# A nanobody against the archaeal DNA/RNA-binding protein Alba

The target was Alba: MSAQPSSIYIGKKPLLNYVLAAMINFNSGVDTVILKARGNMIGKAVDVARMVIERMLNTVKIEDIKIDSEFIEQEGGGKRRVSTIEITLKHELA

The starting nanobody, numbered sequentially like the target, was: QVQLVESGGGLVQAGGSLRLSCAASGSGFSIKFMGWYRQAPGKQRELVAVIFSDGAPMYADSVEGRSTISSDNAKNTVYLQLSSLKPEDTAVYYCNAVVTLRSRPHFVYEYWGQGTQVTVSS

Predicted complex (target, then binder):
């Protein structure tokens, strides 16, 4: 049941939507949630992680942070490289 | 079980103000945050404002500077003061509470009110 972690892609919705999405995943029995973001959404992913831990459940911890990059296609053609982050949250229940 | 009851909606002229309230009732819960979302016709439900149990507020950009959220913890009630209202603020405003339950304190649960209509005339 917890063999496959859930991923949440951070976008333009309000910060609390992503915080609640993480909590709903933990409610379903998943013990690991990965927050994924690119470019100007990276700071928001950090804010989501911090808010989950500090304001929602202090039994959640950051297990890993992976920083990388990828190419994305631009409107009108061409590609650019953007920074990426994956923040792995672990709900430590026992 | 948690029940949320909103009040304070109605018709107001542009530039006016309204105060919305929401009371949470029930037992066996602790509030993590309460607040307000709204949904205009044909649009998605969106955050307006929330207040965390420690009194810290968070506002959507669209209402920042024109809204104040506050709480009365003794009554499990939150208030949203909206001022400088515009026709685009017309929506159904829904109270929202996110809580932990005594029986399941490591999980969160979301509750919604029935909604109260706010109509801002030009």
């Amino acid at each position: 049941m917890s063999a496959q972690p859930s991923s949440i892609y951070i976008g333009k919705k309000p910060l609390l939507n992503y915080v609640l999405a993480a909590m709903i995943n933990f409610n379903s029995g998943v013990d690991t949630v990965i927050l994924k973001a690119r470019g100007n959404m990276i700071g928001k992913a950090v804010d989501v992680a911090r808010m989950v831990i500090e304001r929602m459940l202090n039994t959640v911890k950051i297990e890993d942070i992976k920083i990388d990059s990828e190419f994305i296609e631009q409107e009108g053609g061409g590609k650019r490289r953007v920074s990426t982050i994956e923040i792995t949250l672990k709900h430590e229940l026992a | 079980q948690v029940q949320l009851v909103e009040s304070g909606g109605g018709l107001v002229q542009a530039g006016g103000s309204l105060r919305l309230s929401c009371a949470a009732s029930g037992s066996g819960f602790s509030i993590k945050f309460m607040g307000w979302y709204r949904q205009a016709p044909g649009k998605q439900r969106e955050l307006v404002a929330v207040i965390f149990s420690d009194g810290a507020p968070m506002y959507a950009d669209s209402v920042e500077g024109r809204s104040t959220i506050s709480s009365d913890n003794a009554k499990n009630t939150v208030y949203l003061q909206l001022s400088s209202l515009k026709p685009e603020d017309t929506a159904v405003y829904y109270c929202n509470a996110v809580v932990t339950l005594r029986s399941r304190p490591h999980f969160v649960y979301e509750y919604w009110g029935q909604g109260t209509q706010v109509t801002v005339s030009s």

All structures and binding effects described here were computed, and none has been tested at the bench.

## Position 108 and the patch around Alba's R55 and M56

The first step, V108I in CDR3, outperformed the starting nanobody in silico. Valine had rested on target M23, with its backbone hydrogen-bonded to target N27. Isoleucine kept both and also reached Alba's L57, so its extra carbon probably filled hydrophobic space. Although binder F52 lost target L16 and binder V98 lost target L20, this variant became the parent sequence.

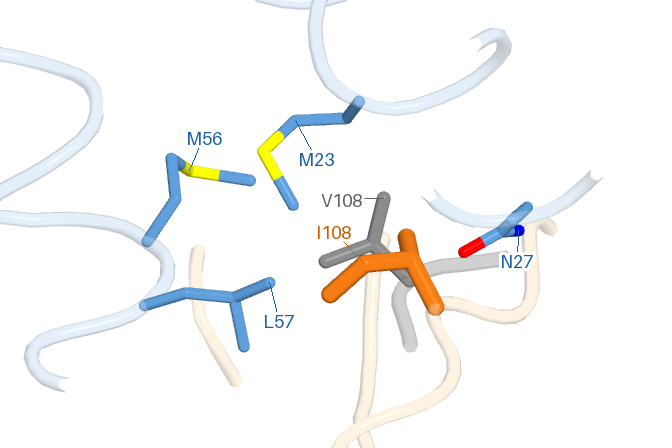
V108I, with the old side chain in gray, the new one in orange, and target M23, N27, M56 and L57 in blue. Here and below, any dashes link polar atoms that lie close in one sampled model; a bond that most other predictions lack is treated as absent in the text.

F52Y, in CDR2, was predicted to be severely damaging. Phenylalanine had lain against Alba's M51 and R55, whereas the tyrosine variant could not be placed reliably. The added hydroxyl may have lacked room or a polar partner.

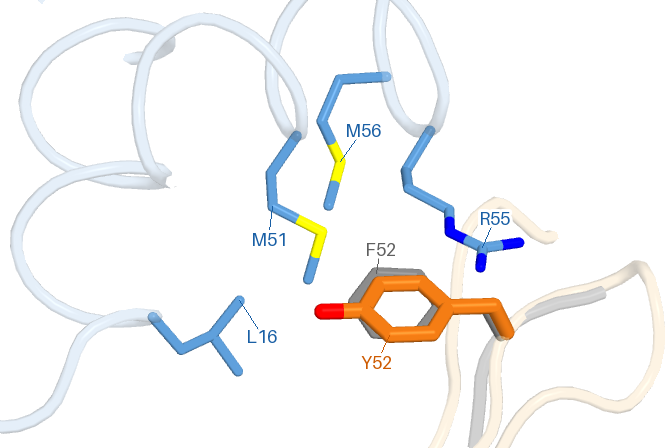
F52Y near target L16, M51, R55 and M56.

K32M+F52L gave a far poorer predicted binder, again without a dependable pose. In the parent sequence, K32 of CDR1 leaned on target M56 and hydrogen-bonded to its backbone. Methionine has no amine to make that bond, but the simultaneous loss of the ring at 52 prevented blaming either change alone.

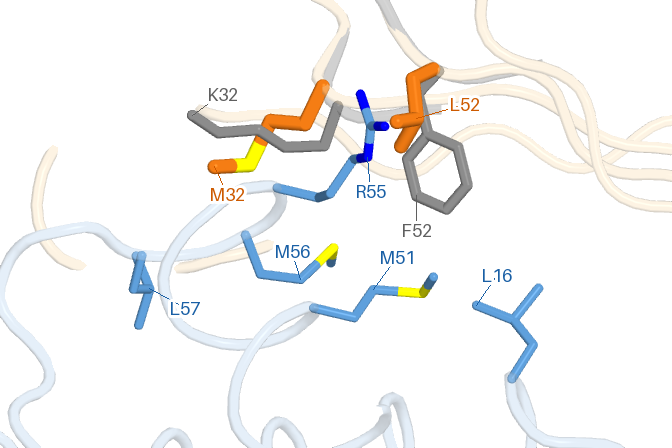
K32M+F52L laid onto the parent pose, with target L16, M51, R55, M56 and L57.

I108L underperformed in silico. Leucine preserved the contacts with Alba's M23, L57 and N27 and added M56, while binder H106 and F107 picked up target H91. However, the hydrogen bond from K32 disappeared. Moving the side-chain branch outward may have disturbed the fit around target M56.

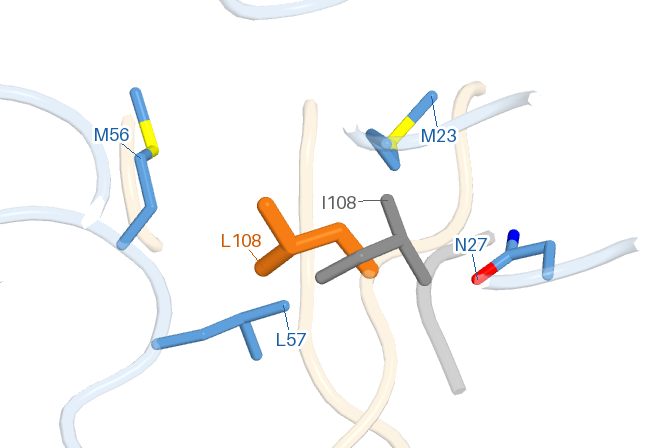
I108L among target M23, N27, M56 and L57.

With K32E, the nanobody became a much poorer predicted binder and had no trustworthy pose. Glutamate is shorter than lysine, opposite in charge and unable to donate a hydrogen bond to a backbone carbonyl, so it probably could not reproduce the interaction with Alba's M56.

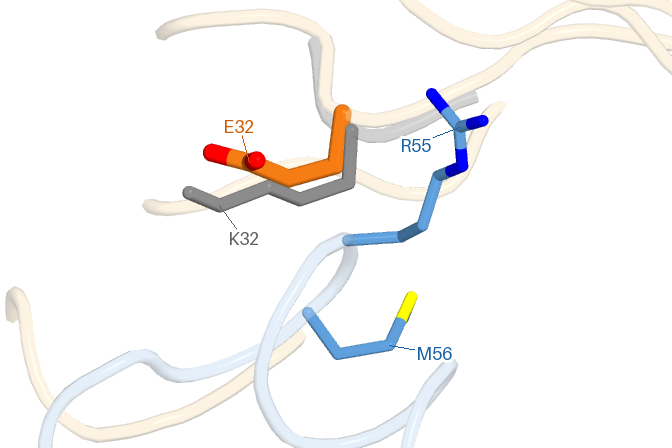
K32E laid onto the parent pose, beside target R55 and M56.

F33Y+F52I underperformed by a wide margin in silico. F33 of CDR1 had covered target L16, L20 and M56, but tyrosine retained only M56. Isoleucine at 52 kept target M51 and lost R55. Binder M58 gained target L15, while K32 lost its hydrogen bond. The hydrophobic center appeared to have loosened, through either change or both.

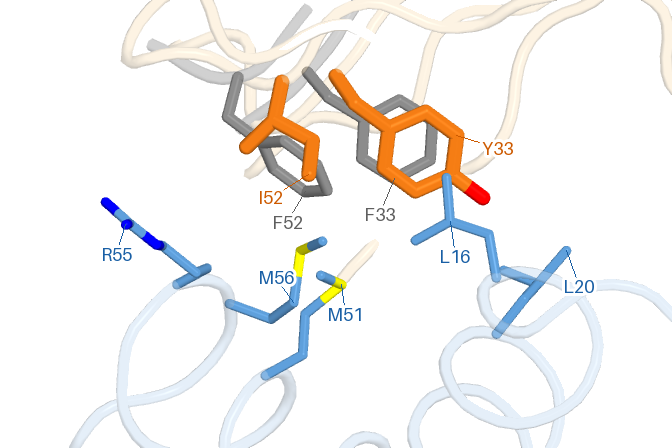
F33Y+F52I facing target L16, L20, M51, R55 and M56.

F52L on its own was a poorer predicted binder. Leucine still met Alba's M51 and R55, and binder H106 gained a backbone hydrogen bond to target H91, so the contacts offered no obvious explanation. A flat ring may simply suit the methionine and arginine better. The parent sequence still carried only V108I.

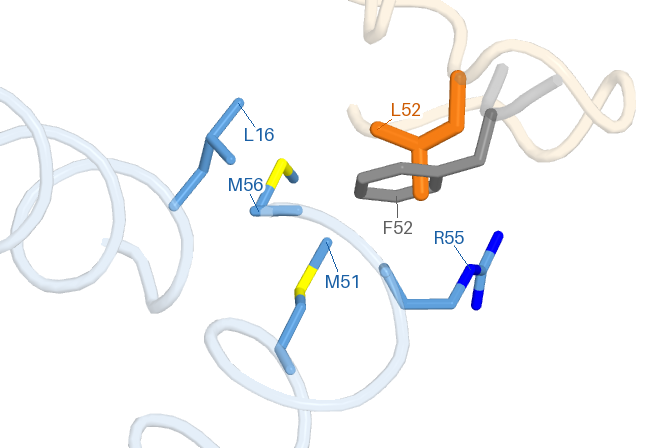
F52L beside target L16, M51, R55 and M56.

## The edge of CDR2 and the CDR3 loop

A56Y+H106Y was predicted to be advantageous. In CDR2, alanine had only grazed target R55, whereas tyrosine lay against both R55 and M51. In CDR3, histidine had rested on target L93, and tyrosine extended that coverage to L57 and H91. Binder M58 also gained target L15, and V98 recovered target L20. Either larger side chain could have helped by burying more surface, and both were carried forward.

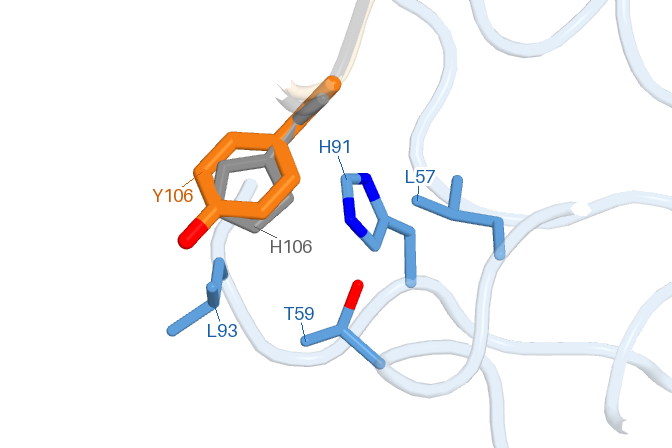
H106Y with target L57, T59, H91 and L93.

S53R+R104G+E110I outperformed that new parent sequence in silico. Neither position 53 in CDR2 nor 104 in CDR3 held a steady contact before or after. At 110, glutamate had brushed target L20 and isoleucine brushed I24, putting a nonpolar group beside a nonpolar helix face.

The larger differences lay elsewhere. Binder F107 gained target F26 and a backbone hydrogen bond to N27, and Y106 moved from target L57 to N27, while binder F52 and Y56 both left target M51. Glycine might have let CDR3 settle differently, but no change was tested alone. All three entered the parent sequence.

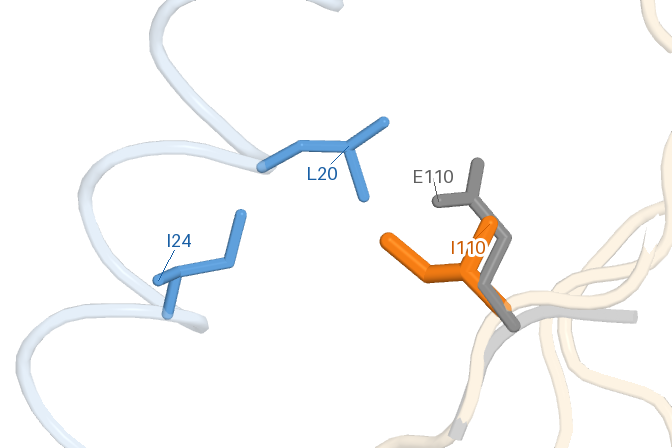
E110I near target L20 and I24.

F33Y+Y106R+F107G was a far poorer predicted binder. Y33 kept the partners of F33, and R106 traded target N27 for packing and a hydrogen bond with H91. Glycine at 107, however, gave up Alba's F26, L57 and H91 and the hydrogen bond to N27. Removing that ring was a plausible cause, though not an isolated one, and binder M58 also lost target L16.

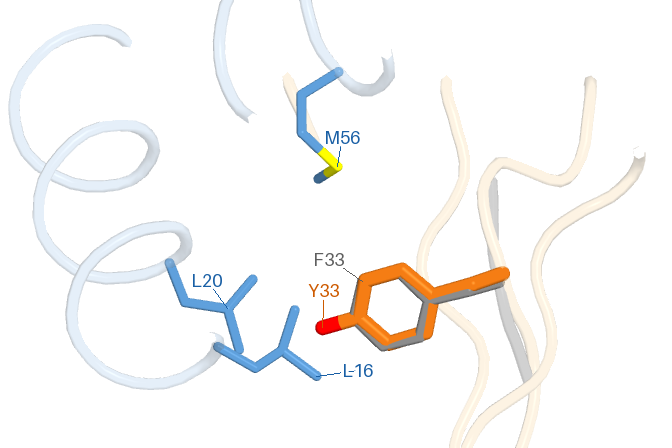
F33Y against target L16, L20 and M56.

The single change Y106S underperformed in silico. Tyrosine had rested on target N27, while serine only skimmed N27 and L57. Neighboring F107 still touched N27 but lost its hydrogen bond there, along with target F26 and L57. This suggested that tyrosine helped position the loop as well as making its own contact.

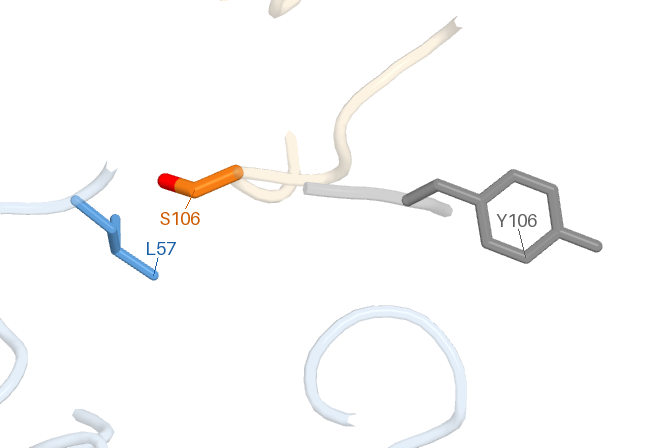
Y106S near target L57, with the parent nanobody laid onto the new pose.

I110W was predicted to be tolerated, with no clear gain or loss. Tryptophan settled onto Alba's L20 and I24, where isoleucine had hardly reached I24, but binder V98 lost L20. One hydrophobic contact may simply have replaced another, and the parent sequence kept I110.

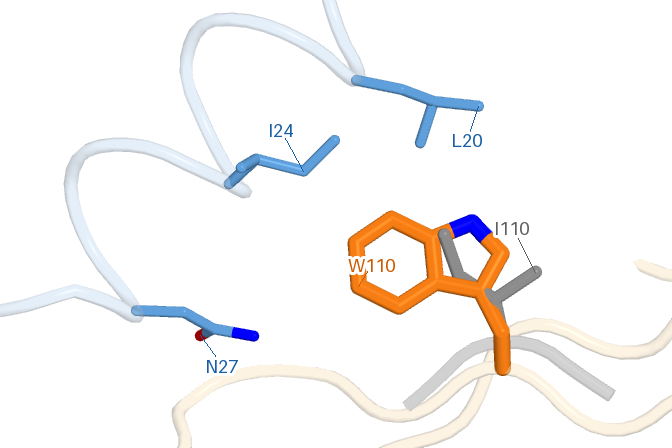
I110W beside target L20, I24 and N27.

## Contacts spanning the CDRs

Y56A+M58E+I108V was predicted to be highly damaging. Alanine gave up the packing on target R55, while valine kept the contacts with M23 and N27. M58 of CDR2 had covered Alba's L15, L16 and M51, but glutamate scarcely met L15 and M51, and binder F107 lost target F26 and its hydrogen bond to N27. A charge probably suited the nonpolar patch badly, although the step also undid changes from earlier gains.

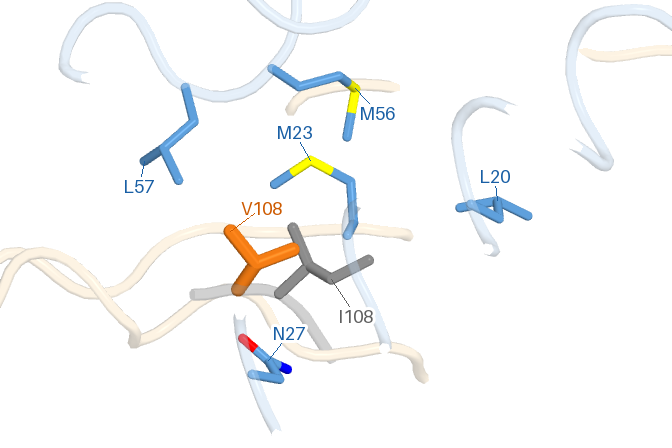
I108V with target L20, M23, N27, M56 and L57.

F33Y+Y106H+F107Y gave a poorer predicted binder. Y33 again held target L16, L20 and M56, but H106 left N27 and only grazed L57. Y107 touched N27 without the hydrogen bond and lost Alba's F26, L57 and H91. The weakened CDR3 packing was the visible difference, though a cost from the hydroxyl at 33 could not be excluded.

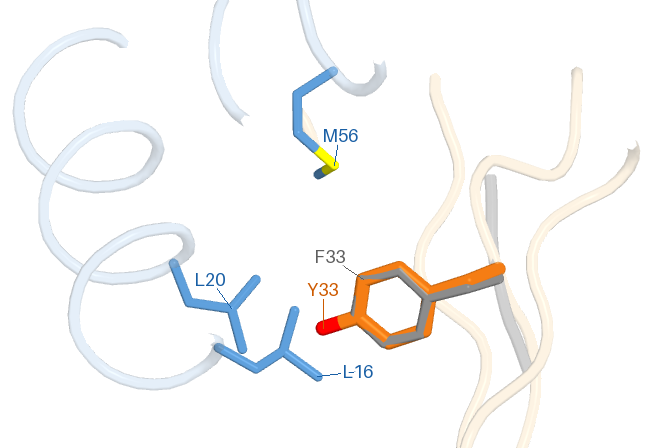
F33Y near target L16, L20 and M56.

K32R+F52A+F107Y underperformed heavily in silico, and no reliable pose emerged. Arginine kept the charge beside target M56 but altered its geometry, alanine removed the ring against R55, and tyrosine added a hydroxyl near F26 and L57. Their separate effects could not be resolved.

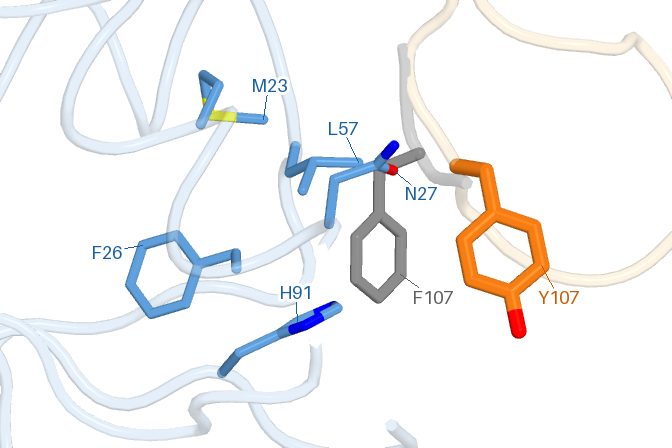
F107Y with target M23, F26, N27, L57 and H91.

V98I+Y106W, both in CDR3, was a much poorer predicted binder. Isoleucine met target L20 just as valine had, and tryptophan exchanged N27 for L57, H91 and L93. Y106 had touched those same residues when first introduced, so the contacts did not explain the drop. Extra bulk at either position may have strained the loop.

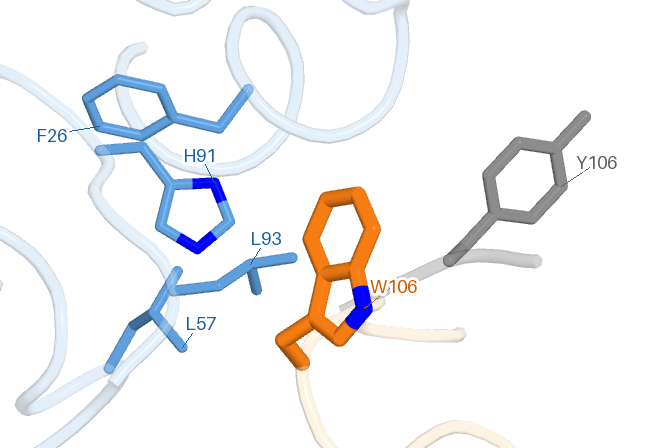
Y106W near target F26, L57, H91 and L93, with the parent nanobody laid onto the new pose.

For Y56R+F107W, the prediction was strongly damaging, and the complex could not be modeled with confidence. Arginine put a positive charge where tyrosine had lain on Alba's R55, inviting repulsion. Tryptophan may also have been too large for the space among target F26, L57 and H91. Either could have been responsible.

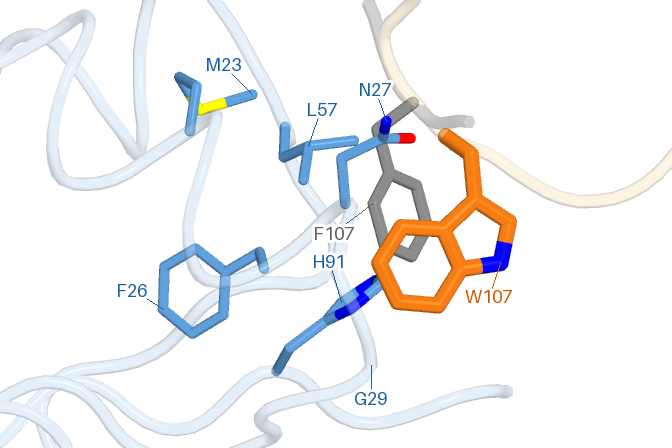
F107W with target M23, F26, N27, G29, L57 and H91.

F52Y+Y106M+I108T also fell far short of the parent sequence in silico and had no credible pose. Methionine replaced the ring on target N27, and threonine brought a polar group to target M23. Because F52Y alone had already been very damaging in the predictions, this step said little about the other changes.

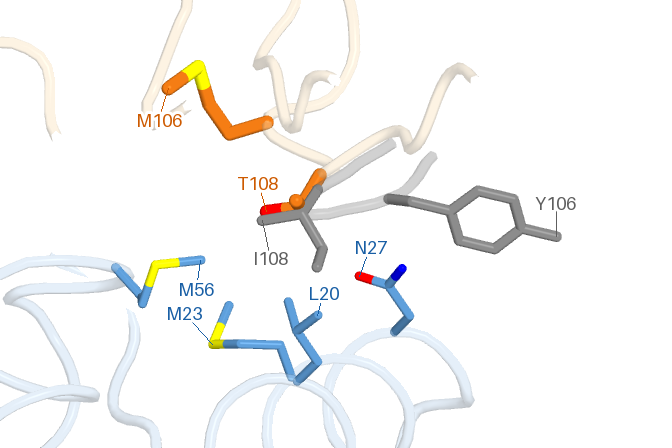
I108T and Y106M laid onto the parent pose, with target L20, M23, N27 and M56.

## What Alba asks of a binder

The best design carried S53R+A56Y+R104G+H106Y+V108I+E110I. It was a far better predicted binder than the starting nanobody, with a confidently modeled interface.

Its sequence was: QVQLVESGGGLVQAGGSLRLSCAASGSGFSIKFMGWYRQAPGKQRELVAVIFRDGYPMYADSVEGRSTISSDNAKNTVYLQLSSLKPEDTAVYYCNAVVTLRSGPYFIYIYWGQGTQVTVSS

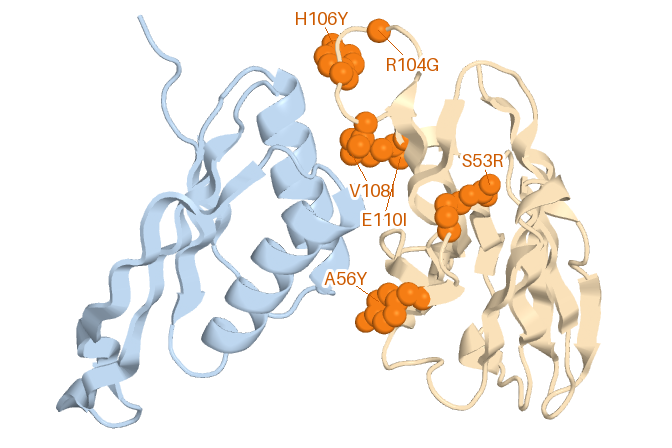
The final complex, with Alba in pale blue, the nanobody in pale orange and the changed side chains as orange spheres.

The predictions favored hydrophobic coverage of Alba's helices, supplied by binder F33, V50, M58 and V98 over target L15, L16, L20, M51 and M56, with framework L47 on target P14. They favored lysine at 32, bonded to the backbone of target M56, and phenylalanine at 52 against target R55. Binder Y56 and a salt bridge from D54 also engaged that arginine, although D54, like L47 and V50, was never varied.

In CDR3, the predictions favored tyrosine at 106, phenylalanine at 107 against target F26, L57 and H91, and isoleucine at 108 on target M23, with the backbones of 107 and 108 bonded to target N27. Position 110 accepted either isoleucine or tryptophan.

The clearest changes to avoid were glutamate at 32, tyrosine or leucine at 52, serine at 106 and leucine at 108. Tyrosine at 33, charges at 56 or 58, and replacements for F107 were disfavored only in combinations. Throughout, additional contacts did not guarantee better predicted binding, especially when they displaced existing ones.